# An antibody Fv against a DUF1059 domain-containing protein

The binder covers a surface of short helical stretches, strands and connecting loops on a DUF1059 domain-containing protein from Pseudomonadota. All structures and binding outcomes here are computed predictions, with no experiment behind them.

Target: MPSFNVRFIKTVCDDTGHEHRACQAAFKVDAASLSAAAQQAESDFCKQKGVRDWTIFADAMELRAPPALSPAWGGEHQFG

Starting design: VH: EVTLKESGPALVKPTQTLTLTCTFSGFSLSTDSGILGWIRQPPGKALEWLANIIWLSPNRYNPSLKNRLTISKDTSKNQVVLTMTNMDPVDTATYYCARNLTGYINVWGQGTMVTVSS VL: DIQMTQSPSSLSASVGDRVTITCLASEDINKFLAWYQQKPGKAPKLLIYAADTLQSGVPSRFSGSGSGTDYTLTISSLQPEDFATYYCQQAYDYPFTFGGGTKVEIK

The two are predicted to dock like this:
Amino acid sequence: MPSFNVRFIKTVCDDTGHEHRACQAAFKVDAASLSAAAQQAESDFCKQKGVRDWTIFADAMELRAPPALSPAWGGEHQFG
Amino acid sequence: EVTLKESGPALVKPTQTLTLTCTFSGFSLSTDSGILGWIRQPPGKALEWLANIIWLSPNRYNPSLKNRLTISKDTSKNQVVLTMTNMDPVDTATYYCARNLTGYINVWGQGTMVTVSS
Amino acid sequence: DIQMTQSPSSLSASVGDRVTITCLASEDINKFLAWYQQKPGKAPKLLIYAADTLQSGVPSRFSGSGSGTDYTLTISSLQPEDFATYYCQQAYDYPFTFGGGTKVEIK
Repeated sequence: MPSFNVRFIKTVCDDTGHEHRACQAAFKVDAASLSAAAQQAESDFCKQKGVRDWTIFADAMELRAPPALSPAWGGEHQFG
Repeated sequence: EVTLKESGPALVKPTQTLTLTCTFSGFSLSTDSGILGWIRQPPGKALEWLANIIWLSPNRYNPSLKNRLTISKDTSKNQVVLTMTNMDPVDTATYYCARNLTGYINVWGQGTMVTVSS
Repeated sequence: DIQMTQSPSSLSASVGDRVTITCLASEDINKFLAWYQQKPGKAPKLLIYAADTLQSGVPSRFSGSGSGTDYTLTISSLQPEDFATYYCQQAYDYPFTFGGGTKVEIK
């Protein structure tokens, strides 16, 4: 089963209004598809943070296959 | 600089479907963070959150509106679209496009007034 | 749904006064609270998020405090440009909900 690295990202603004990205959590998820990996990671994030919805603690979710599985991670967009 | 601008009809008849478009600039839904959504304010009343669109996750909707809402995107046009079915005079309000970070609305459009009347 | 109860509904104060607005949540919202300022005919503007964090560009006379269910916005020295309606909003759980507003009038 493919393994995915999933990161949950929050945008934070400094006092000058510049936006910065901060990783809130990262998970390694074994799943049959990108969609299944995303669903599992959302559940794991909600458990870890004690929230009912991941968008309470993060603004974006980034999914990556391990480097050996996908050169696309080196050149493709991150889902946000 | 992130900007949002609402467009759509100023007048809608009861039972009709409202379609509102938010044209945004200064970020990309697919590559930047932040969540776009819609909020309304009836004249002289409090704000009401309607919906958020989230990249690669199910959209979020206010359950009080009983599946009357659909939010969608056209990333090629930098637009987010809200559709609201079965309009009623109580839905008369100013409708705002909004960008939020974990639920805090840091950018608002200027709003568009929608009147629902016969 | 989490109900937000704001008080007072309106107040009148002089330039230089300290103004305090309160917001009560129907359940513990763990400081996931924002304050907005809205002037007539304009969209709201974010003042404070996370209960006590000042948004960039907002004057330091604005401050927020509170925890659990009880939250407060304070304007330490009221200015003429602070004539507006103020709203609290919880960002703890969907649906996000707003208080009824507090209209601040300058004498």

H: and L: mark the binder's heavy and light chains, and unprefixed residue numbers belong to the target. Numbering is sequential along each chain and follows no antibody scheme.

## CDR-H1 and neighbouring loops

Trial 1 puts serine in place of H:Gly34, phenylalanine in place of H:Leu101 and glycine in place of L:Asp93. Predicted affinity is reduced relative to the start. Originally H:Leu101 rests against Thr11 and Asp59, and L:Asp93 pairs with Arg52. The variant cannot be placed reliably, so crowding and a lost salt bridge are only possible causes.

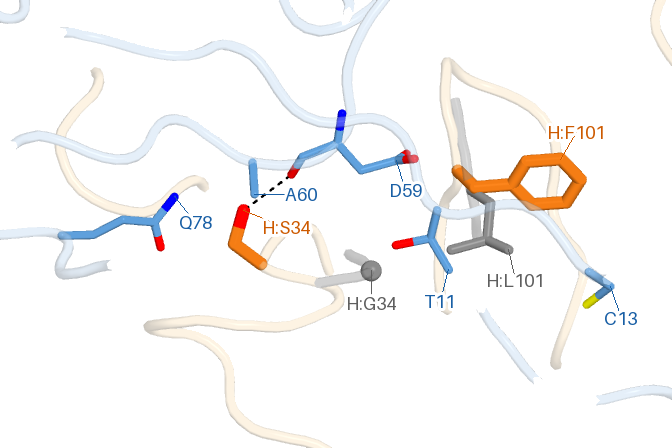
Phenylalanine at H:101 and serine at H:34 near Thr11 and Asp59, with old side chains gray, new ones orange and target residues blue. Here and below, any dashes link polar atoms that lie close in one sampled model; the text counts only contacts that most of the models share.

Trial 2 puts proline in place of H:Thr31. The binder plausibly binds better, by prediction, and becomes the working design. Threonine only grazes Arg21 and Gln78, whereas proline sits against Gly80. H:Asp32 gains a salt bridge to Arg21 but approaches the like-charged Glu62, and L:Ser56 loses its hydrogen bond to Gly17. Proline may help by stiffening the loop.

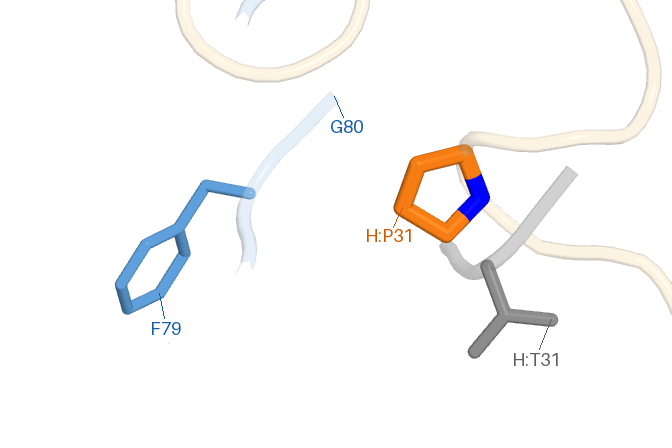
Proline at H:31 near Phe79 and Gly80, with the old binder laid onto the new pose.

## The loops around the Trp54–Phe57 helix

Trial 3 puts tyrosine in place of H:Leu56, valine in place of H:Arg99 and leucine in place of L:Tyr92. This binder is predicted to bind far more loosely. No dependable complex emerges. Of the replaced residues, only H:Arg99 makes a firm contact, a salt bridge to Glu19 that valine cannot supply.

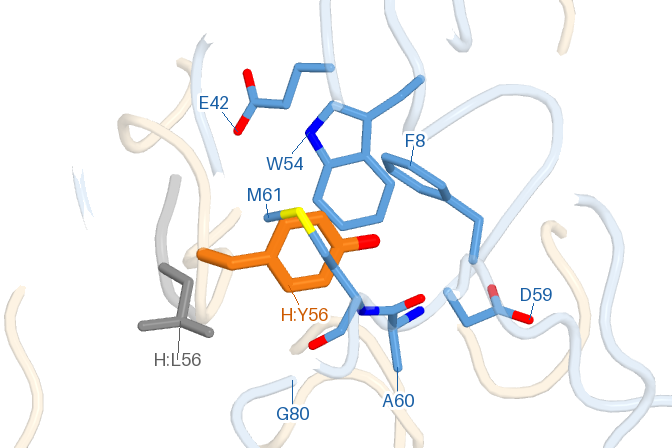
Tyrosine at H:56 near Glu42, Trp54 and Met61, laid onto the earlier pose.

Trial 4 puts tyrosine in place of H:Pro31, lysine in place of H:Thr102 and phenylalanine in place of L:Tyr94. Modelled association is strongly disfavored, and its geometry is uncertain. H:Thr102 nestles among Lys10, Ile56, Phe57 and Ala58, where a long cation may be crowded and repelled. Phenylalanine also lacks the hydroxyl with which L:Tyr94 can bond to Thr55.

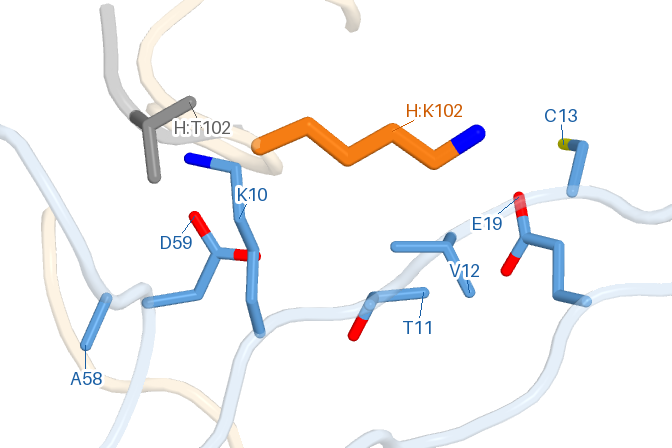
Lysine at H:102 near Lys10, Ala58 and Asp59.

Trial 5 puts tyrosine in place of H:Arg60 and methionine in place of both L:Phe32 and L:Tyr92. Predicted binding is much weaker. The variant finds no convincing position, perhaps because it gives up both the H:Arg60 salt bridge to Asp53 and the L:Phe32 ring against Ile56 and Phe57.

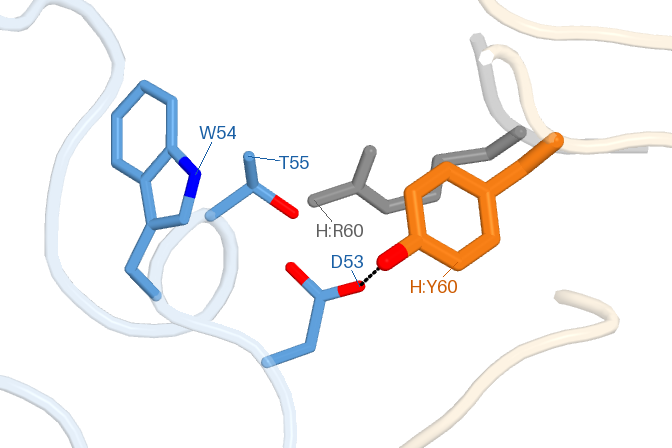
Tyrosine at H:60 near Asp53, Trp54 and Thr55.

Trial 6 puts phenylalanine in place of H:Leu56, asparagine in place of H:Gly103 and arginine in place of L:Asn30. Computed affinity increases greatly, and all three changes enter the working design. Where leucine only skims the target, H:Phe56 settles against the hydrophobic Leu34, Met61 and Leu63. H:Asn103 hydrogen-bonds to the backbone and side chain of Thr55, where glycine makes no lasting contact. L:Arg30 merely brushes the surface. The heavy-chain gains probably outweigh some lost packing on Ile56 and Asp59, though no change is isolated.

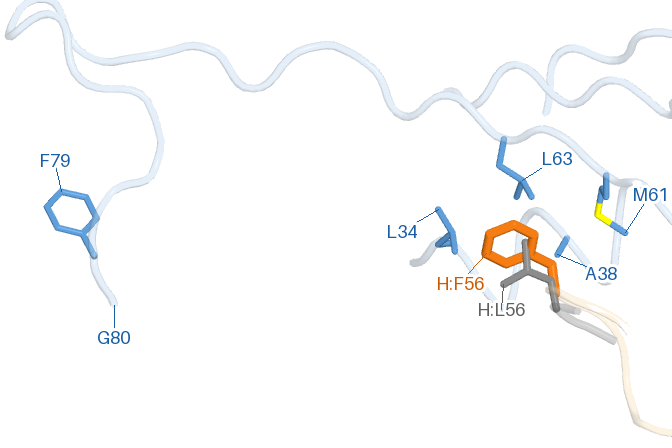
Phenylalanine at H:56 near Leu34, Met61 and Leu63.

Trial 7 puts tyrosine in place of both H:Arg60 and L:Glu27, and phenylalanine in place of L:Tyr92. Expected affinity is sharply reduced, with no trustworthy structure. The two original light-chain residues hardly touch the target, so suspicion falls on the broken pairing of H:Arg60 with Asp53.

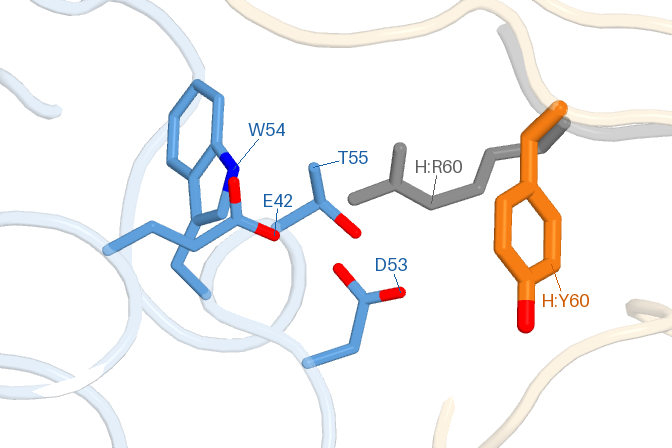
Tyrosine at H:60 near Asp53 and Trp54, laid onto the earlier pose.

Trial 8 puts threonine in place of H:Asp32, leucine in place of H:Arg60 and glutamine in place of L:Tyr94. The prediction is that the binder binds far worse. Its placement is unresolved, but neutral side chains cannot keep the salt bridges to Arg21 and Asp53, and the tyrosine ring against Asp53 is gone too.

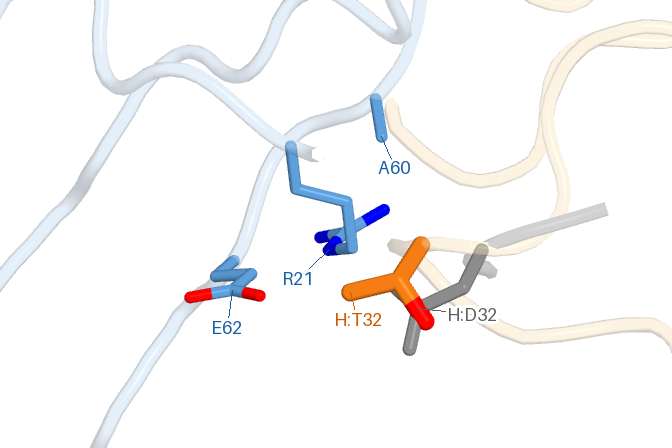
Threonine at H:32 near Arg21 and Glu62, laid onto the earlier pose.

## The light-chain rim and CDR-H2

Trial 9 puts tryptophan in place of L:Phe32. The binder is predicted to hold the target more loosely. Both rings lie against Ile56 and Phe57, but H:Asn103 loses its packing on Thr55 and its bond to that side chain. The larger ring may disturb the neighbouring fit.

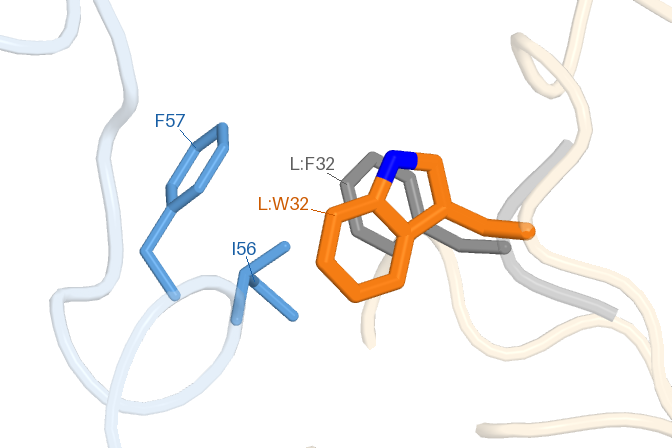
Tryptophan at L:32 beside Ile56 and Phe57.

Trial 10 puts tyrosine in place of H:Ser57, lysine in place of H:Arg60 and arginine in place of L:Ser56. Modelled binding is weaker. Tyrosine keeps the hydrogen bond to Glu42 and adds packing on Met61, but drops the bond to Trp54. L:Arg56 bonds to the backbone of Thr16 instead of Asp15 and Gly17. H:Lys60 fails to hold Asp53, suggesting that arginine's reach and forked tip matter beyond its charge.

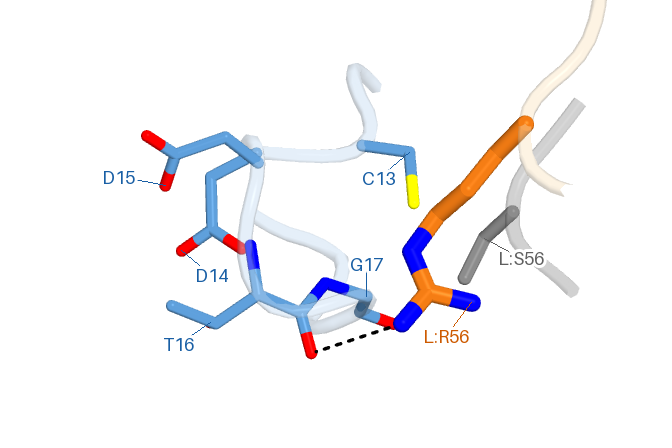
Arginine at L:56 near Asp15, Thr16 and Gly17.

Trial 11 puts leucine in place of H:Trp55, histidine in place of H:Ser57 and arginine in place of H:Leu101. Predicted association is heavily disfavored, and no clear binding mode appears. Histidine may not reproduce serine's bonds to Glu42 and Trp54, while arginine brings charge to a packing contact with Thr11.

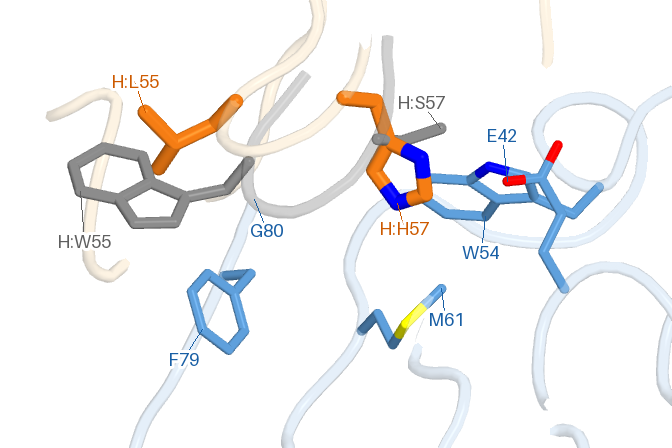
Histidine at H:57 and leucine at H:55 near Glu42, Trp54 and Phe79.

Trial 12 puts tyrosine in place of both H:Thr102 and L:Asp93, and tryptophan in place of L:Phe32. Computed affinity decreases steeply, leaving the new contacts unknown. The tryptophan is already unfavorable alone. Tyrosine may also overfill threonine's niche, and it cannot replace aspartate's salt bridge to Arg52.

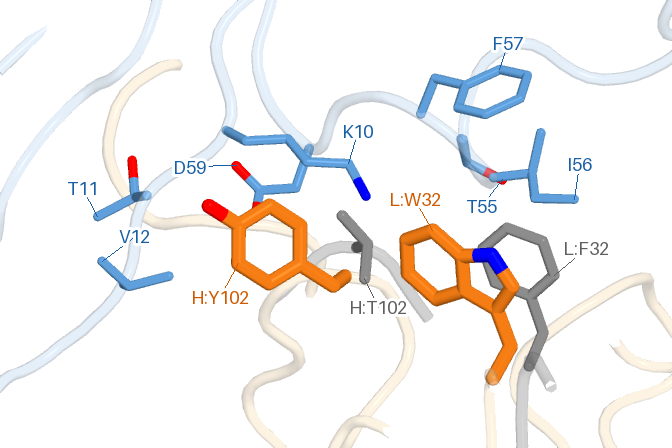
Tyrosine at H:102 and tryptophan at L:32 near Lys10, Ile56 and Phe57.

Trial 13 puts tryptophan in place of L:Tyr92. Predicted affinity is essentially unchanged, and the working design keeps tyrosine. Tryptophan turns a glancing contact into packing on Val51 and Ile56, and L:Phe96 regains Ile56. These gains may be offset as H:Asn103 loosens its hold on Thr55 and L:Ser56 releases Asp15.

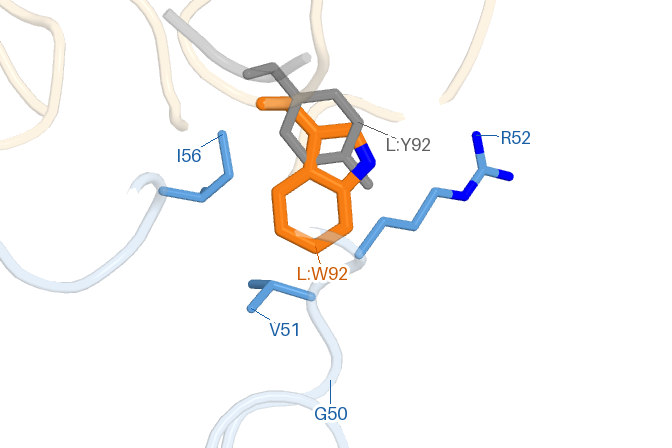
Tryptophan at L:92 near Val51, Arg52 and Ile56.

Trial 14 puts aspartate in place of H:Ser57, lysine in place of H:Arg60 and arginine in place of L:Asp93. The binder is expected to bind far worse. Without a reliable complex, repulsion is an inference: an acid replaces the partner of Glu42, and a base replaces the partner of Arg52. Lysine may again miss Asp53.

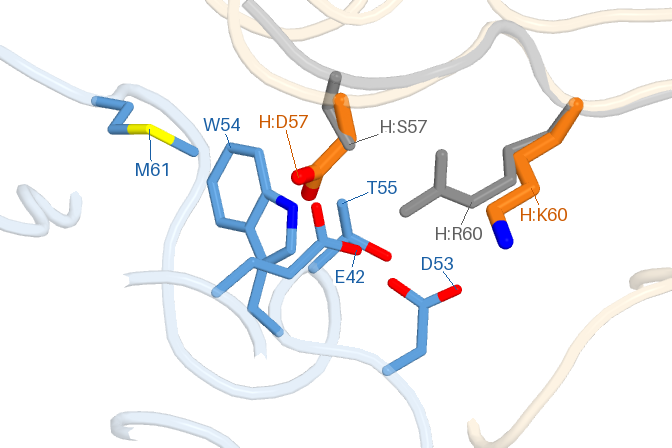
Aspartate at H:57 and lysine at H:60 near Glu42 and Asp53, laid onto the earlier pose.

## The strands and the helix edge

Trial 15 puts leucine in place of H:Ile35, serine in place of H:Thr102 and threonine in place of L:Ser56. Predicted binding is much weaker. Leucine only skims Thr55 and Asp59, where isoleucine packs. Serine keeps Lys10 and the backbone bond to Asp59 and adds a bond to Thr11, but loses Ile56, Phe57 and Ala58. L:Thr56 drops the bonds to Asp15 and Gly17. Even conservative changes appear to spoil this close fit.

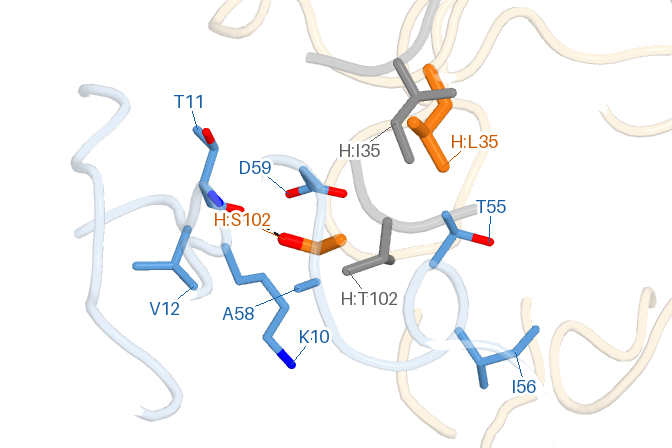
Serine at H:102 and leucine at H:35 near Lys10, Thr55 and Asp59.

Trial 16 puts glycine in place of H:Ser30, asparagine in place of H:Asp32 and valine in place of H:Ile105. Modelled affinity increases, and all three changes carry forward. H:30 and H:105 make no lasting target contact before or after. Asparagine gives up the Arg21 salt bridge but removes the like charge near Glu62, possibly a worthwhile trade. L:Tyr94 exchanges its Thr55 bond for packing and a backbone bond with Arg52, L:Tyr92 settles on Ile56, and H:Ser57 leaves Trp54. No single change can take the credit.

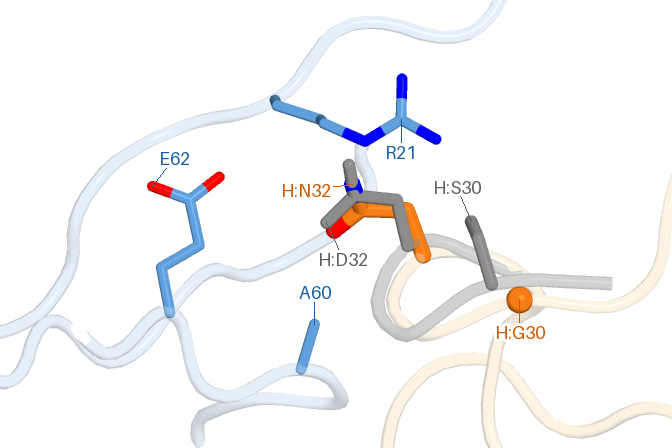
Asparagine at H:32 and glycine at H:30, shown with Arg21, Ala60 and Glu62.

Trial 17 puts glutamate in place of L:Phe32. Predicted affinity is greatly reduced. Glutamate retains Phe57 but loses Ile56, as does H:Thr102, while H:Asn103 shifts from Thr55 toward Ile56. A carboxylate is probably costly to bury against this hydrophobic pair.

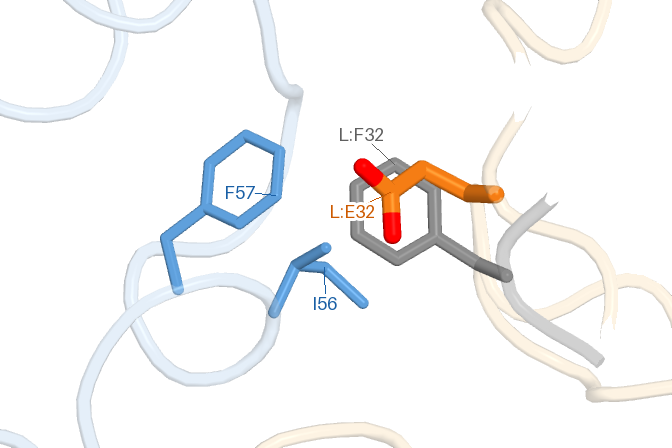
Glutamate at L:32 beside Ile56 and Phe57.

## The whole interface

The best design comes from trial 16 and is predicted to bind far better than the start. It carries H:Gly30, H:Pro31, H:Asn32, H:Phe56, H:Asn103, H:Val105 and L:Arg30.

Final design: VH: EVTLKESGPALVKPTQTLTLTCTFSGFSLGPNSGILGWIRQPPGKALEWLANIIWFSPNRYNPSLKNRLTISKDTSKNQVVLTMTNMDPVDTATYYCARNLTNYVNVWGQGTMVTVSS VL: DIQMTQSPSSLSASVGDRVTITCLASEDIRKFLAWYQQKPGKAPKLLIYAADTLQSGVPSRFSGSGSGTDYTLTISSLQPEDFATYYCQQAYDYPFTFGGGTKVEIK

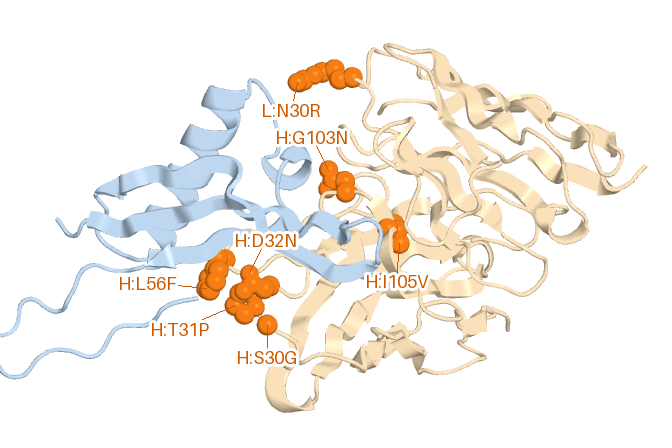
The final complex, with the target pale blue, the binder pale orange and side chains that differ from the start as orange spheres.

The predictions favor a close fit around Thr55 through Asp59: branched H:Ile35 and H:Thr102, a hydrogen-bonding amide at H:103, and phenylalanine at L:32. They also favor phenylalanine at H:56 against Leu34, Met61 and Leu63, proline at H:31, and possibly a neutral side chain at H:32. The favored designs keep H:Arg60 with Asp53, H:Arg99 with Glu19 and L:Asp93 with Arg52, along with small hydrogen-bonding serines at H:57 and L:56.

They disfavor extra bulk or negative charge at L:32. Breaking those three salt bridges, facing like charges and resizing H:Thr102 also look best avoided, although that evidence comes from combined changes.